# Changes to a nanobody against a bacterial nucleotidyltransferase

Target, a bacterial nucleotidyltransferase: MSITHTTDIVTVWLGSNGAPQRMFWAGHRYRVTDTPTRLGPEPDLLLSPAITHPPRPSTGWRFQGTSDDGDSRVFDVRRRDAGDGWELLRVID

Starting nanobody, numbered sequentially: QVQLVESGGGLVQPRGSLRLSCAASGFLSSFHSVSWYRQAPGKEREMVSTIYLKVGYENYSDSVKGRFTISRDNAKNTVYLHMNSLKPEDTAVYYCNAYGYDDNPWGQGTQVTVSS

A model of the two together, with the target as the first chain:
């Protein structure tokens, strides 16, 4: 098992329930093969004592993706603050 | 169709421990993942822990991290939830659920009650 941290921009397709269903990353198509879970908030409170608001709600998901070749990995993705698309935070394989 | 049966629930004192079992009627290798959920009265069902069987990685909700451990025994086709440092807020019916290729079965649930 290895954990890779990234800032790659990826395409994520959501299902009708608003949860990830498919992802495209690094030339590979991944089908979601679990029930995705929400990532917790990523607070900035330790970085600035002037912040008086709660951390932003999580816009991220953790899910298992399985490629056409049958390789399974776990992905953490987060909706980008500006523009379209998703940021891939971590890959666990 | 693979069926799941939970067991191991019961009444326990705060700071106590329990081990829940989720026994499958078939091979665990027929699943991508197995999860534990719980539902307290008047609340929505929530994810507690997931084991990603293909990757070999374990996920936990923030409320149980450091206290609960998910594990598996492939020979017994069973997934366990080891619950330590139990709190009254852990009181709920606990369900196991598998994500398979053809089916996503649920168990019937097992009651865990934590009282002083």
């Amino acid at each position: 098992m290895s954990i890779t941290h990234t800032t790659d921009i990826v395409t994520v397709w959501l299902g009708s329930n608003g949860a990830p269903q498919r992802m495209f990353w690094a030339g590979h198509r991944y089908r979601v093969t679990d029930t995705p879970t929400r990532l917790g908030p990523e607070p900035d409170l330790l970085l600035s004592p002037a912040i008086t608001h709660p951390p932003r709600p999580s816009t991220g998901w953790r899910f298992q993706g399985t490629s056409d070749d049958g390789d399974s990995r776990v992905f953490d993705v987060r909706r980008r603050d500006a523009g379209d698309g998703w940021e891939l935070l971590r890959v666990i394989d | 169709q693979v069926q799941l049966v939970e067991s191991g629930g019961g009444l326990v004192q705060p700071r106590g421990s329990l081990r829940l079992s989720c026994a499958a009627s078939g091979f665990l290798s027929s699943f991508h993942s197995v999860s534990w959920y719980r539902q307290a009265p008047g609340k929505e069902r929530e994810m507690v822990s997931t084991i990603y069987l293909k990757v070999g990685y374990e996920n936990y909700s923030d409320s149980v991290k450091g206290r609960f451990t998910i594990s598996r025994d492939n020979a017994k086709n069973t997934v366990y939830l080891h619950m330590n440092s139990l709190k009254p807020e852990d009181t709920a019916v606990y369900y196991c659920n598998a994500y398979g290729y053809d089916d996503n079965p649920w168990g019937q649930g097992t009651q865990v009650t934590v009282s002083s």

Nothing here was tested at the bench, so every structure and every effect is a computed prediction.

## Y57L + N59S

Making Y57L + N59S together in CDR2 increased predicted affinity. The binder's Tyr57 had rested against target Met1 and Ile92, and the smaller leucine kept the Ile92 contact, a natural pairing of aliphatic side chains. Asn59 had hydrogen-bonded to target Thr37 and Arg62, whereas Ser59 simply lay against Thr37.

The nanobody also shifted. Its His32 moved from target Thr33 to Ser72, while its Lys54 and Val55 left Ser72. New hydrogen bonds joined binder Ser33 to target Gln64 and binder Tyr37 to target Thr35. The gain may have come from this repositioning, and neither change can be credited alone. This variant became the working design.

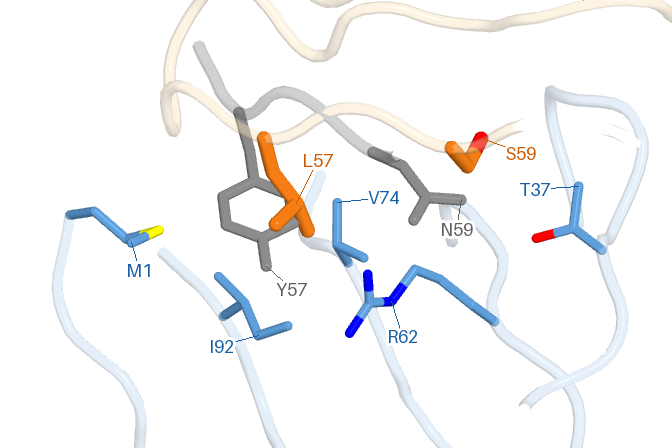
Y57L + N59S near target Met1, Thr37, Arg62, Val74 and Ile92, with old side chains in gray, new ones in orange and target residues in blue. Throughout, dashed lines are the polar contacts of just the one model drawn; the discussion ignores those that don't recur across predictions.

## Y52Q

Predicted affinity decreased sharply with Y52Q. In the working design, Tyr52 of CDR2 hydrogen-bonded to target Asp34 and packed against Asp34, Gln64 and Val74. With glutamine, no reliable binding arrangement emerged. Glutamine can form hydrogen bonds too, but it probably could not replace the broad, rigid ring spanning these polar and nonpolar neighbors. Tyr52 stayed.

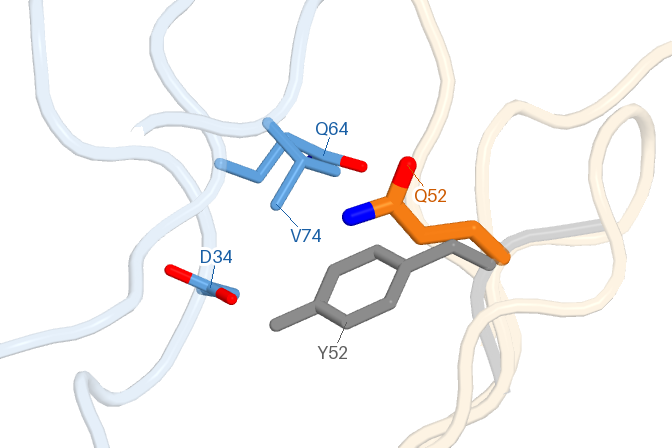
Y52Q overlaid on the earlier pose, beside target Asp34, Gln64 and Val74.

## H32R + L57G

The pair H32R + L57G caused a large decrease in predicted affinity. Binder His32, in CDR1, had touched target Ser72, and Leu57 had covered target Ile92. The variant could not be placed on the target with confidence. Arginine adds length and charge, while glycine removes a hydrophobic side chain and loosens the backbone. Either could have been responsible, and neither was kept.

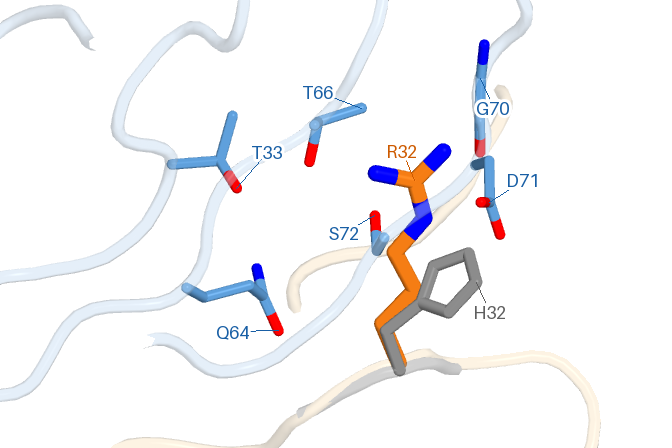
H32R overlaid on the earlier pose, near target Thr33, Gln64, Thr66 and Ser72.

## V55I

V55I in CDR2 decreased predicted affinity substantially. Valine had packed against target Ile92 and Asp93. Isoleucine still reached Ile92, but touched Val74 instead of Asp93. That looks like a reasonable hydrophobic environment, so the contacts do not readily explain the loss. Perhaps the site had no room for an extra methylene group. The working design retained valine.

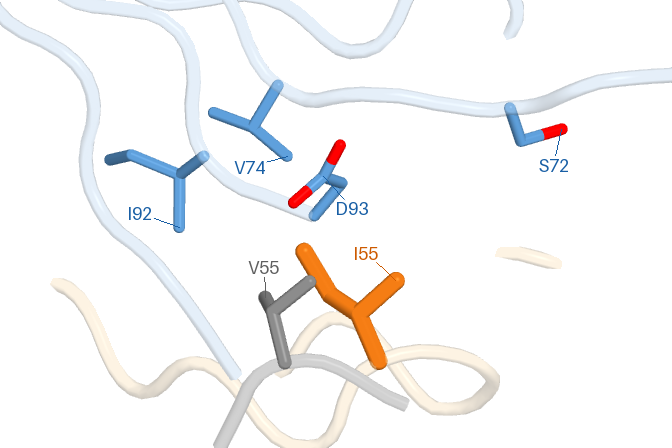
V55I with target Ser72, Val74, Ile92 and Asp93.

## L57R + Y101W

With L57R + Y101W, predicted affinity fell steeply. Leu57 had contacted target Ile92, and Tyr101 in CDR3 had leaned on target Gly70. The new complex was too uncertain to assign contacts. A charged arginine may have suited Ile92 poorly, or tryptophan may have been too bulky near Gly70, but the pair could not distinguish these possibilities. Both changes were dropped.

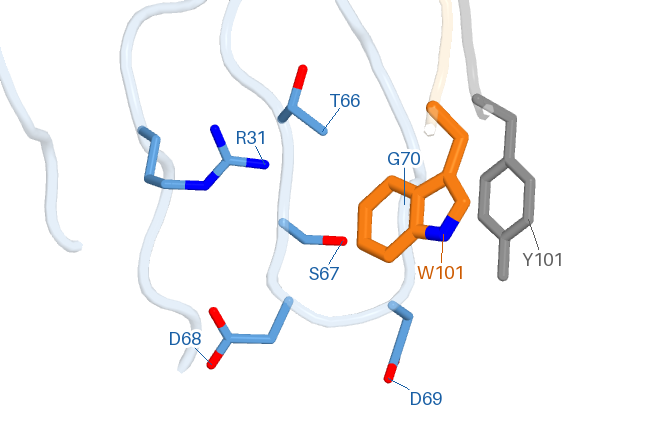
Y101W overlaid on the earlier pose, near target Arg31, Thr66, Asp69 and Gly70.

## Y52K + V55N

Combining Y52K + V55N in CDR2 led to a major decrease in predicted affinity, with no dependable pose. It removed both the ring that met target Asp34, Gln64 and Val74 and the valine beside target Ile92 and Asp93. Lysine might in principle pair with Asp34, but two polar replacements probably covered the hydrophobic Val74 and Ile92 poorly. The working design was unchanged.

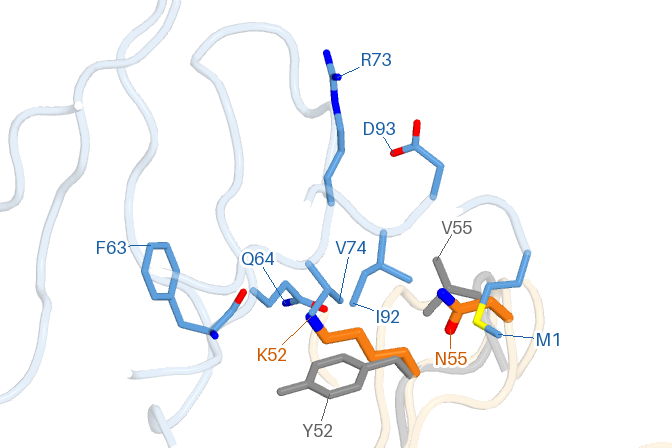
Y52K + V55N overlaid on the earlier pose, near target Gln64, Val74, Ile92 and Asp93.

## Y99G + Y101G

Y99G + Y101G in CDR3 lowered predicted affinity by a wide margin. The two tyrosines had packed against target Thr33 and Gly70, respectively, and without them the binding position was uncertain. Glycines offer little packing surface and make a loop more flexible, either of which could explain the result. The individual contributions were unresolved, and the variant was set aside.

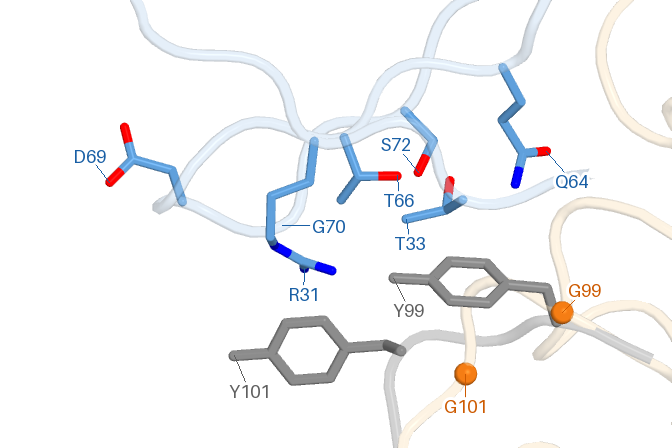
Y99G + Y101G overlaid on the earlier pose, near target Arg31, Thr33 and Gly70.

## Y101E

Y101E produced a large increase in predicted affinity. Where tyrosine had rested on target Gly70, glutamate formed a salt bridge with Arg31, on a target strand. This pairing of opposite charges plausibly gave CDR3 a more specific anchor.

The pose moved as well. Binder His32 left target Ser72, returned to Thr33 and hydrogen-bonded to Gln64, while binder Tyr52 gained contact with target Arg62. The hydrogen bonds from binder Ser33 and Tyr37 disappeared, so they were apparently dispensable. Glu101 joined Leu57 and Ser59 in the working design.

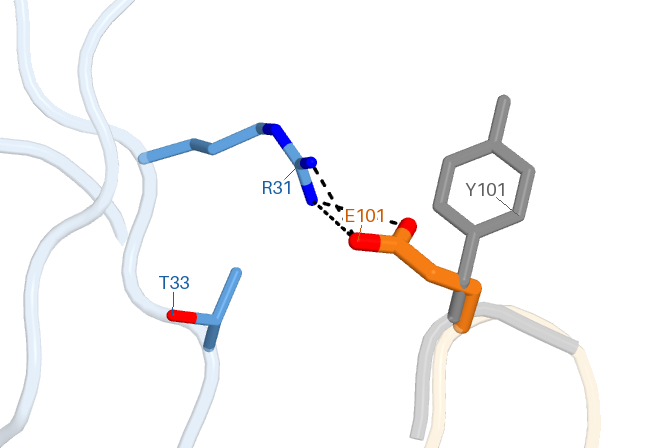
Y101E beside target Arg31 and Thr33, with the old binder overlaid on the new pose.

## Y99K

A steep decrease in predicted affinity followed Y99K. Binder Tyr99 had been lying against Thr33 and Asp34 in a target loop, and the lysine variant had no well-defined placement. Although Asp34 offered an opposite charge, this spot seemed to need the flat surface of a ring more than a flexible cation. Tyr99 was retained.

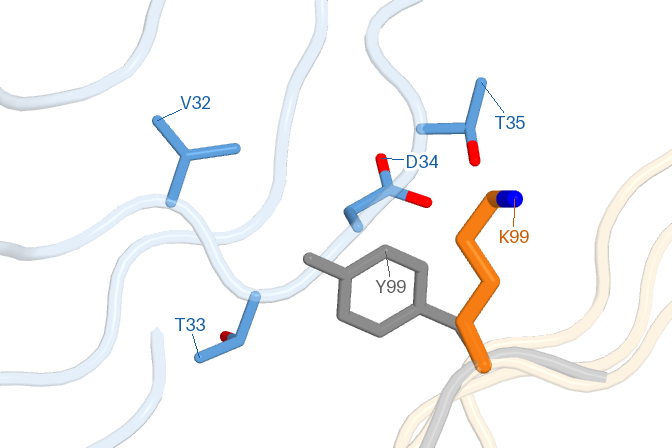
Y99K overlaid on the earlier pose, beside target Val32, Thr33, Asp34 and Thr35.

## Y52W

Predicted affinity dropped heavily with Y52W. Tyr52 now packed against target Asp34, Arg62, Gln64 and Val74 and still hydrogen-bonded to Asp34. Tryptophan yielded no trustworthy pose, so being aromatic was not enough. Its wider ring system and differently placed hydrogen-bond donor probably fit less well, and the change was discarded.

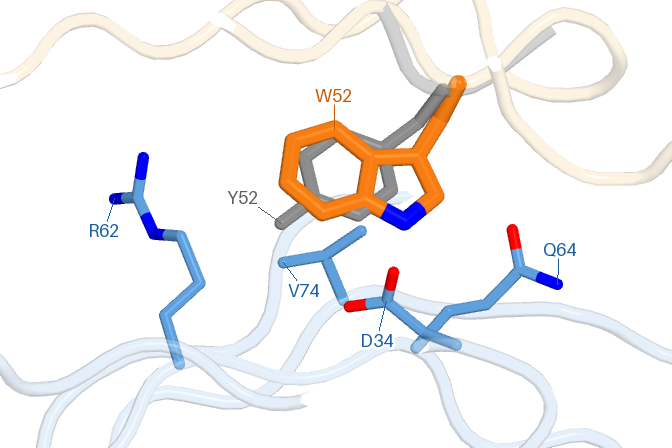
Y52W overlaid on the earlier pose, among target Asp34, Arg62, Gln64 and Val74.

## E101V

E101V greatly decreased predicted affinity. The salt bridge to target Arg31 vanished, and valine found no consistent partner. Binder His32 went back to target Ser72, giving up Thr33 and Gln64, and Tyr52 lost target Arg62. The hydrogen bonds from binder Ser33 and Tyr37 reappeared.

These shifts reversed those seen with Y101E. That suggests the earlier gain came from the glutamate itself, rather than just from removing a bulky tyrosine. Glu101 remained.

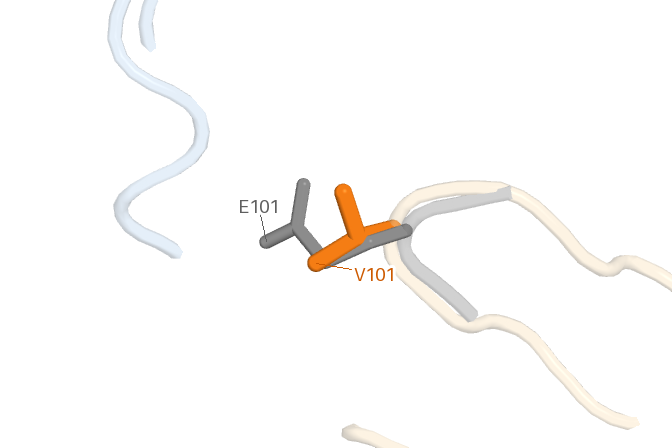
E101V with the old binder overlaid on the new pose and no target residue close enough to draw.

## V55H + Y99K

For V55H + Y99K, predicted affinity decreased markedly and the binding mode was unclear. Val55 had nestled against target Arg73, Val74, Ile92 and Asp93, while Tyr99 had covered target Thr33 and Asp34. Y99K had already caused a large loss alone, so this variant showed little about His55 except that it did not compensate. Neither change was adopted.

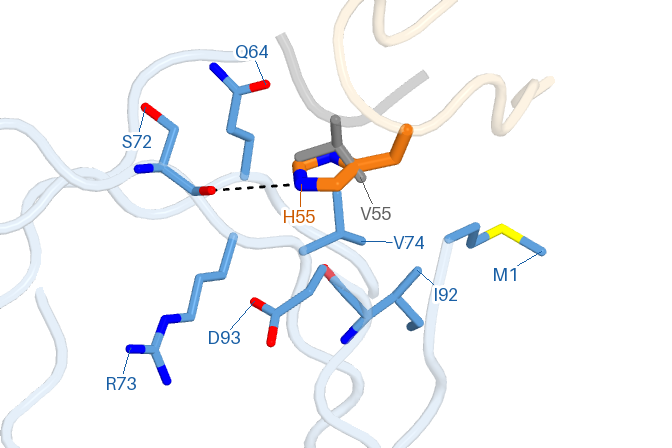
V55H near target Arg73, Val74, Ile92 and Asp93.

## H32V + Y52K

The H32V + Y52K variant showed a large decrease in predicted affinity and no credible pose. Binder His32 had packed on target Thr33 and hydrogen-bonded to Gln64, a bond that a valine side chain cannot make. Lysine again removed the Tyr52 ring from between target Asp34, Arg62, Gln64 and Val74, and may have been repelled by Arg62. The blame could not be divided, and both original residues stayed.

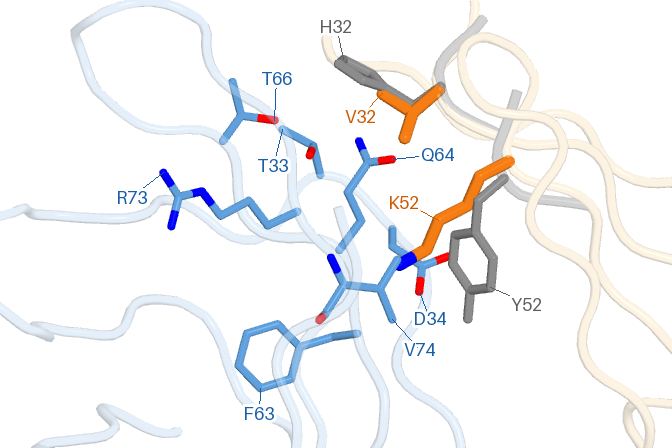
H32V + Y52K overlaid on the earlier pose, near target Thr33, Asp34, Gln64 and Val74.

## Y52H + K54Y

Introducing Y52H + K54Y in CDR2 sharply decreased predicted affinity. Lys54 had touched target Ser72, and Tyr52 had held its contacts around target Asp34 and Val74. No convincing complex was obtained with the replacements. Histidine may have been too short, or the new tyrosine too bulky beside Ser72. The pair was not carried forward.

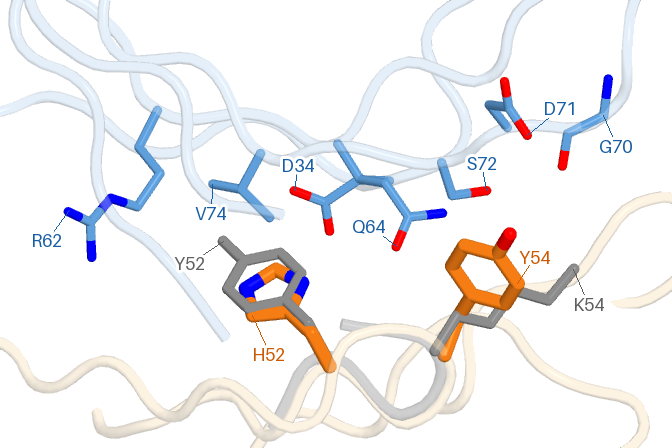
Y52H + K54Y overlaid on the earlier pose, near target Asp34, Arg62, Gln64, Ser72 and Val74.

## Y52H

On its own, Y52H decreased predicted affinity severely and left the pose unresolved. It was therefore sufficient for a loss like the previous one, leaving the effect of K54Y unknown. The smaller, more polar ring probably could not both bond to target Asp34 and cover Arg62, Gln64 and Val74. Together with the glutamine and tryptophan results, this pointed to a need for tyrosine's particular shape and hydroxyl, and Tyr52 was kept.

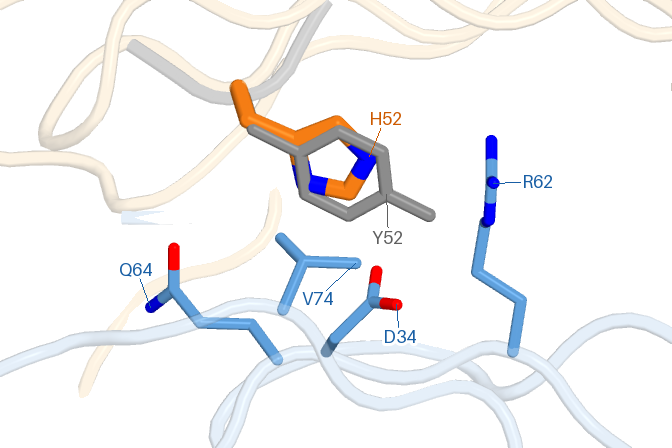
Y52H overlaid on the earlier pose, beside target Asp34, Arg62, Gln64 and Val74.

## S59G

Predicted affinity was much lower after S59G in CDR2. In the working design's current pose, Ser59 hydrogen-bonded to target Arg62, and the glycine variant could not be positioned reliably. Losing the hydroxyl is a plausible cause, although extra backbone flexibility could also have contributed. Serine stayed.

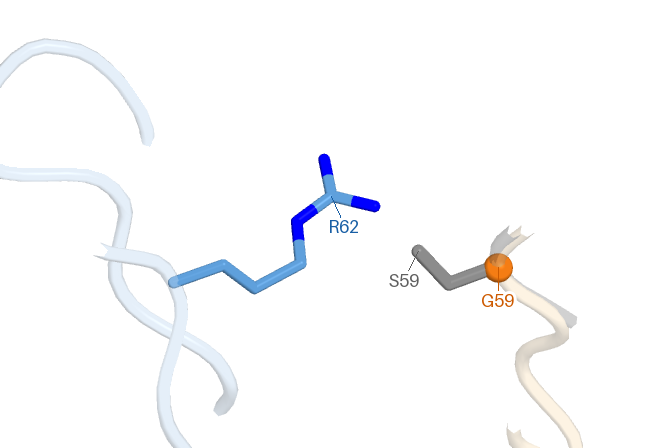
S59G overlaid on the earlier pose, next to target Arg62.

## The resulting design and the target's preferences

The best design overall carried Y57L + N59S + Y101E. It had a confidently modelled interface and much higher predicted affinity than the starting nanobody.

Its sequence: QVQLVESGGGLVQPRGSLRLSCAASGFLSSFHSVSWYRQAPGKEREMVSTIYLKVGLESYSDSVKGRFTISRDNAKNTVYLHMNSLKPEDTAVYYCNAYGEDDNPWGQGTQVTVSS

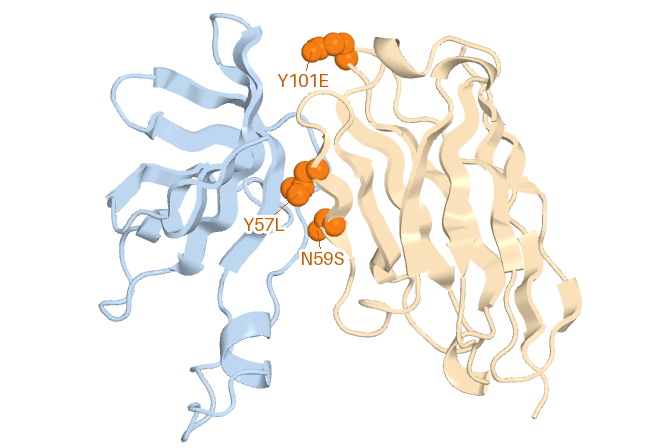
The whole final complex, with the target in pale blue, the binder in pale orange and the side chains that differ from the start as orange spheres.

The predictions most clearly favor an acidic side chain at binder position 101, where glutamate paired with target Arg31 and far outperformed tyrosine and valine. They also favor tyrosine at 52, spanning target Asp34, Arg62, Gln64 and Val74, and tyrosine at 99, against target Thr33 and Asp34. Around target Val74 and Ile92, they favor a compact valine at 55. At 59, they favor a small polar residue such as serine that can hydrogen-bond to target Arg62.

Other preferences are less certain because those positions were never changed alone. Leu57 gave aliphatic cover to target Met1, Val74 and Ile92, His32 met Thr33 and Gln64, and Lys54 touched Ser72. Framework Met47 lay against target Thr37 and was never varied.

The predictions argue against replacing Tyr52, even with another aromatic, and against enlarging Val55, even to isoleucine. They also disfavor lysine at 99, glycine at 59 and giving up the negative charge that faces target Arg31.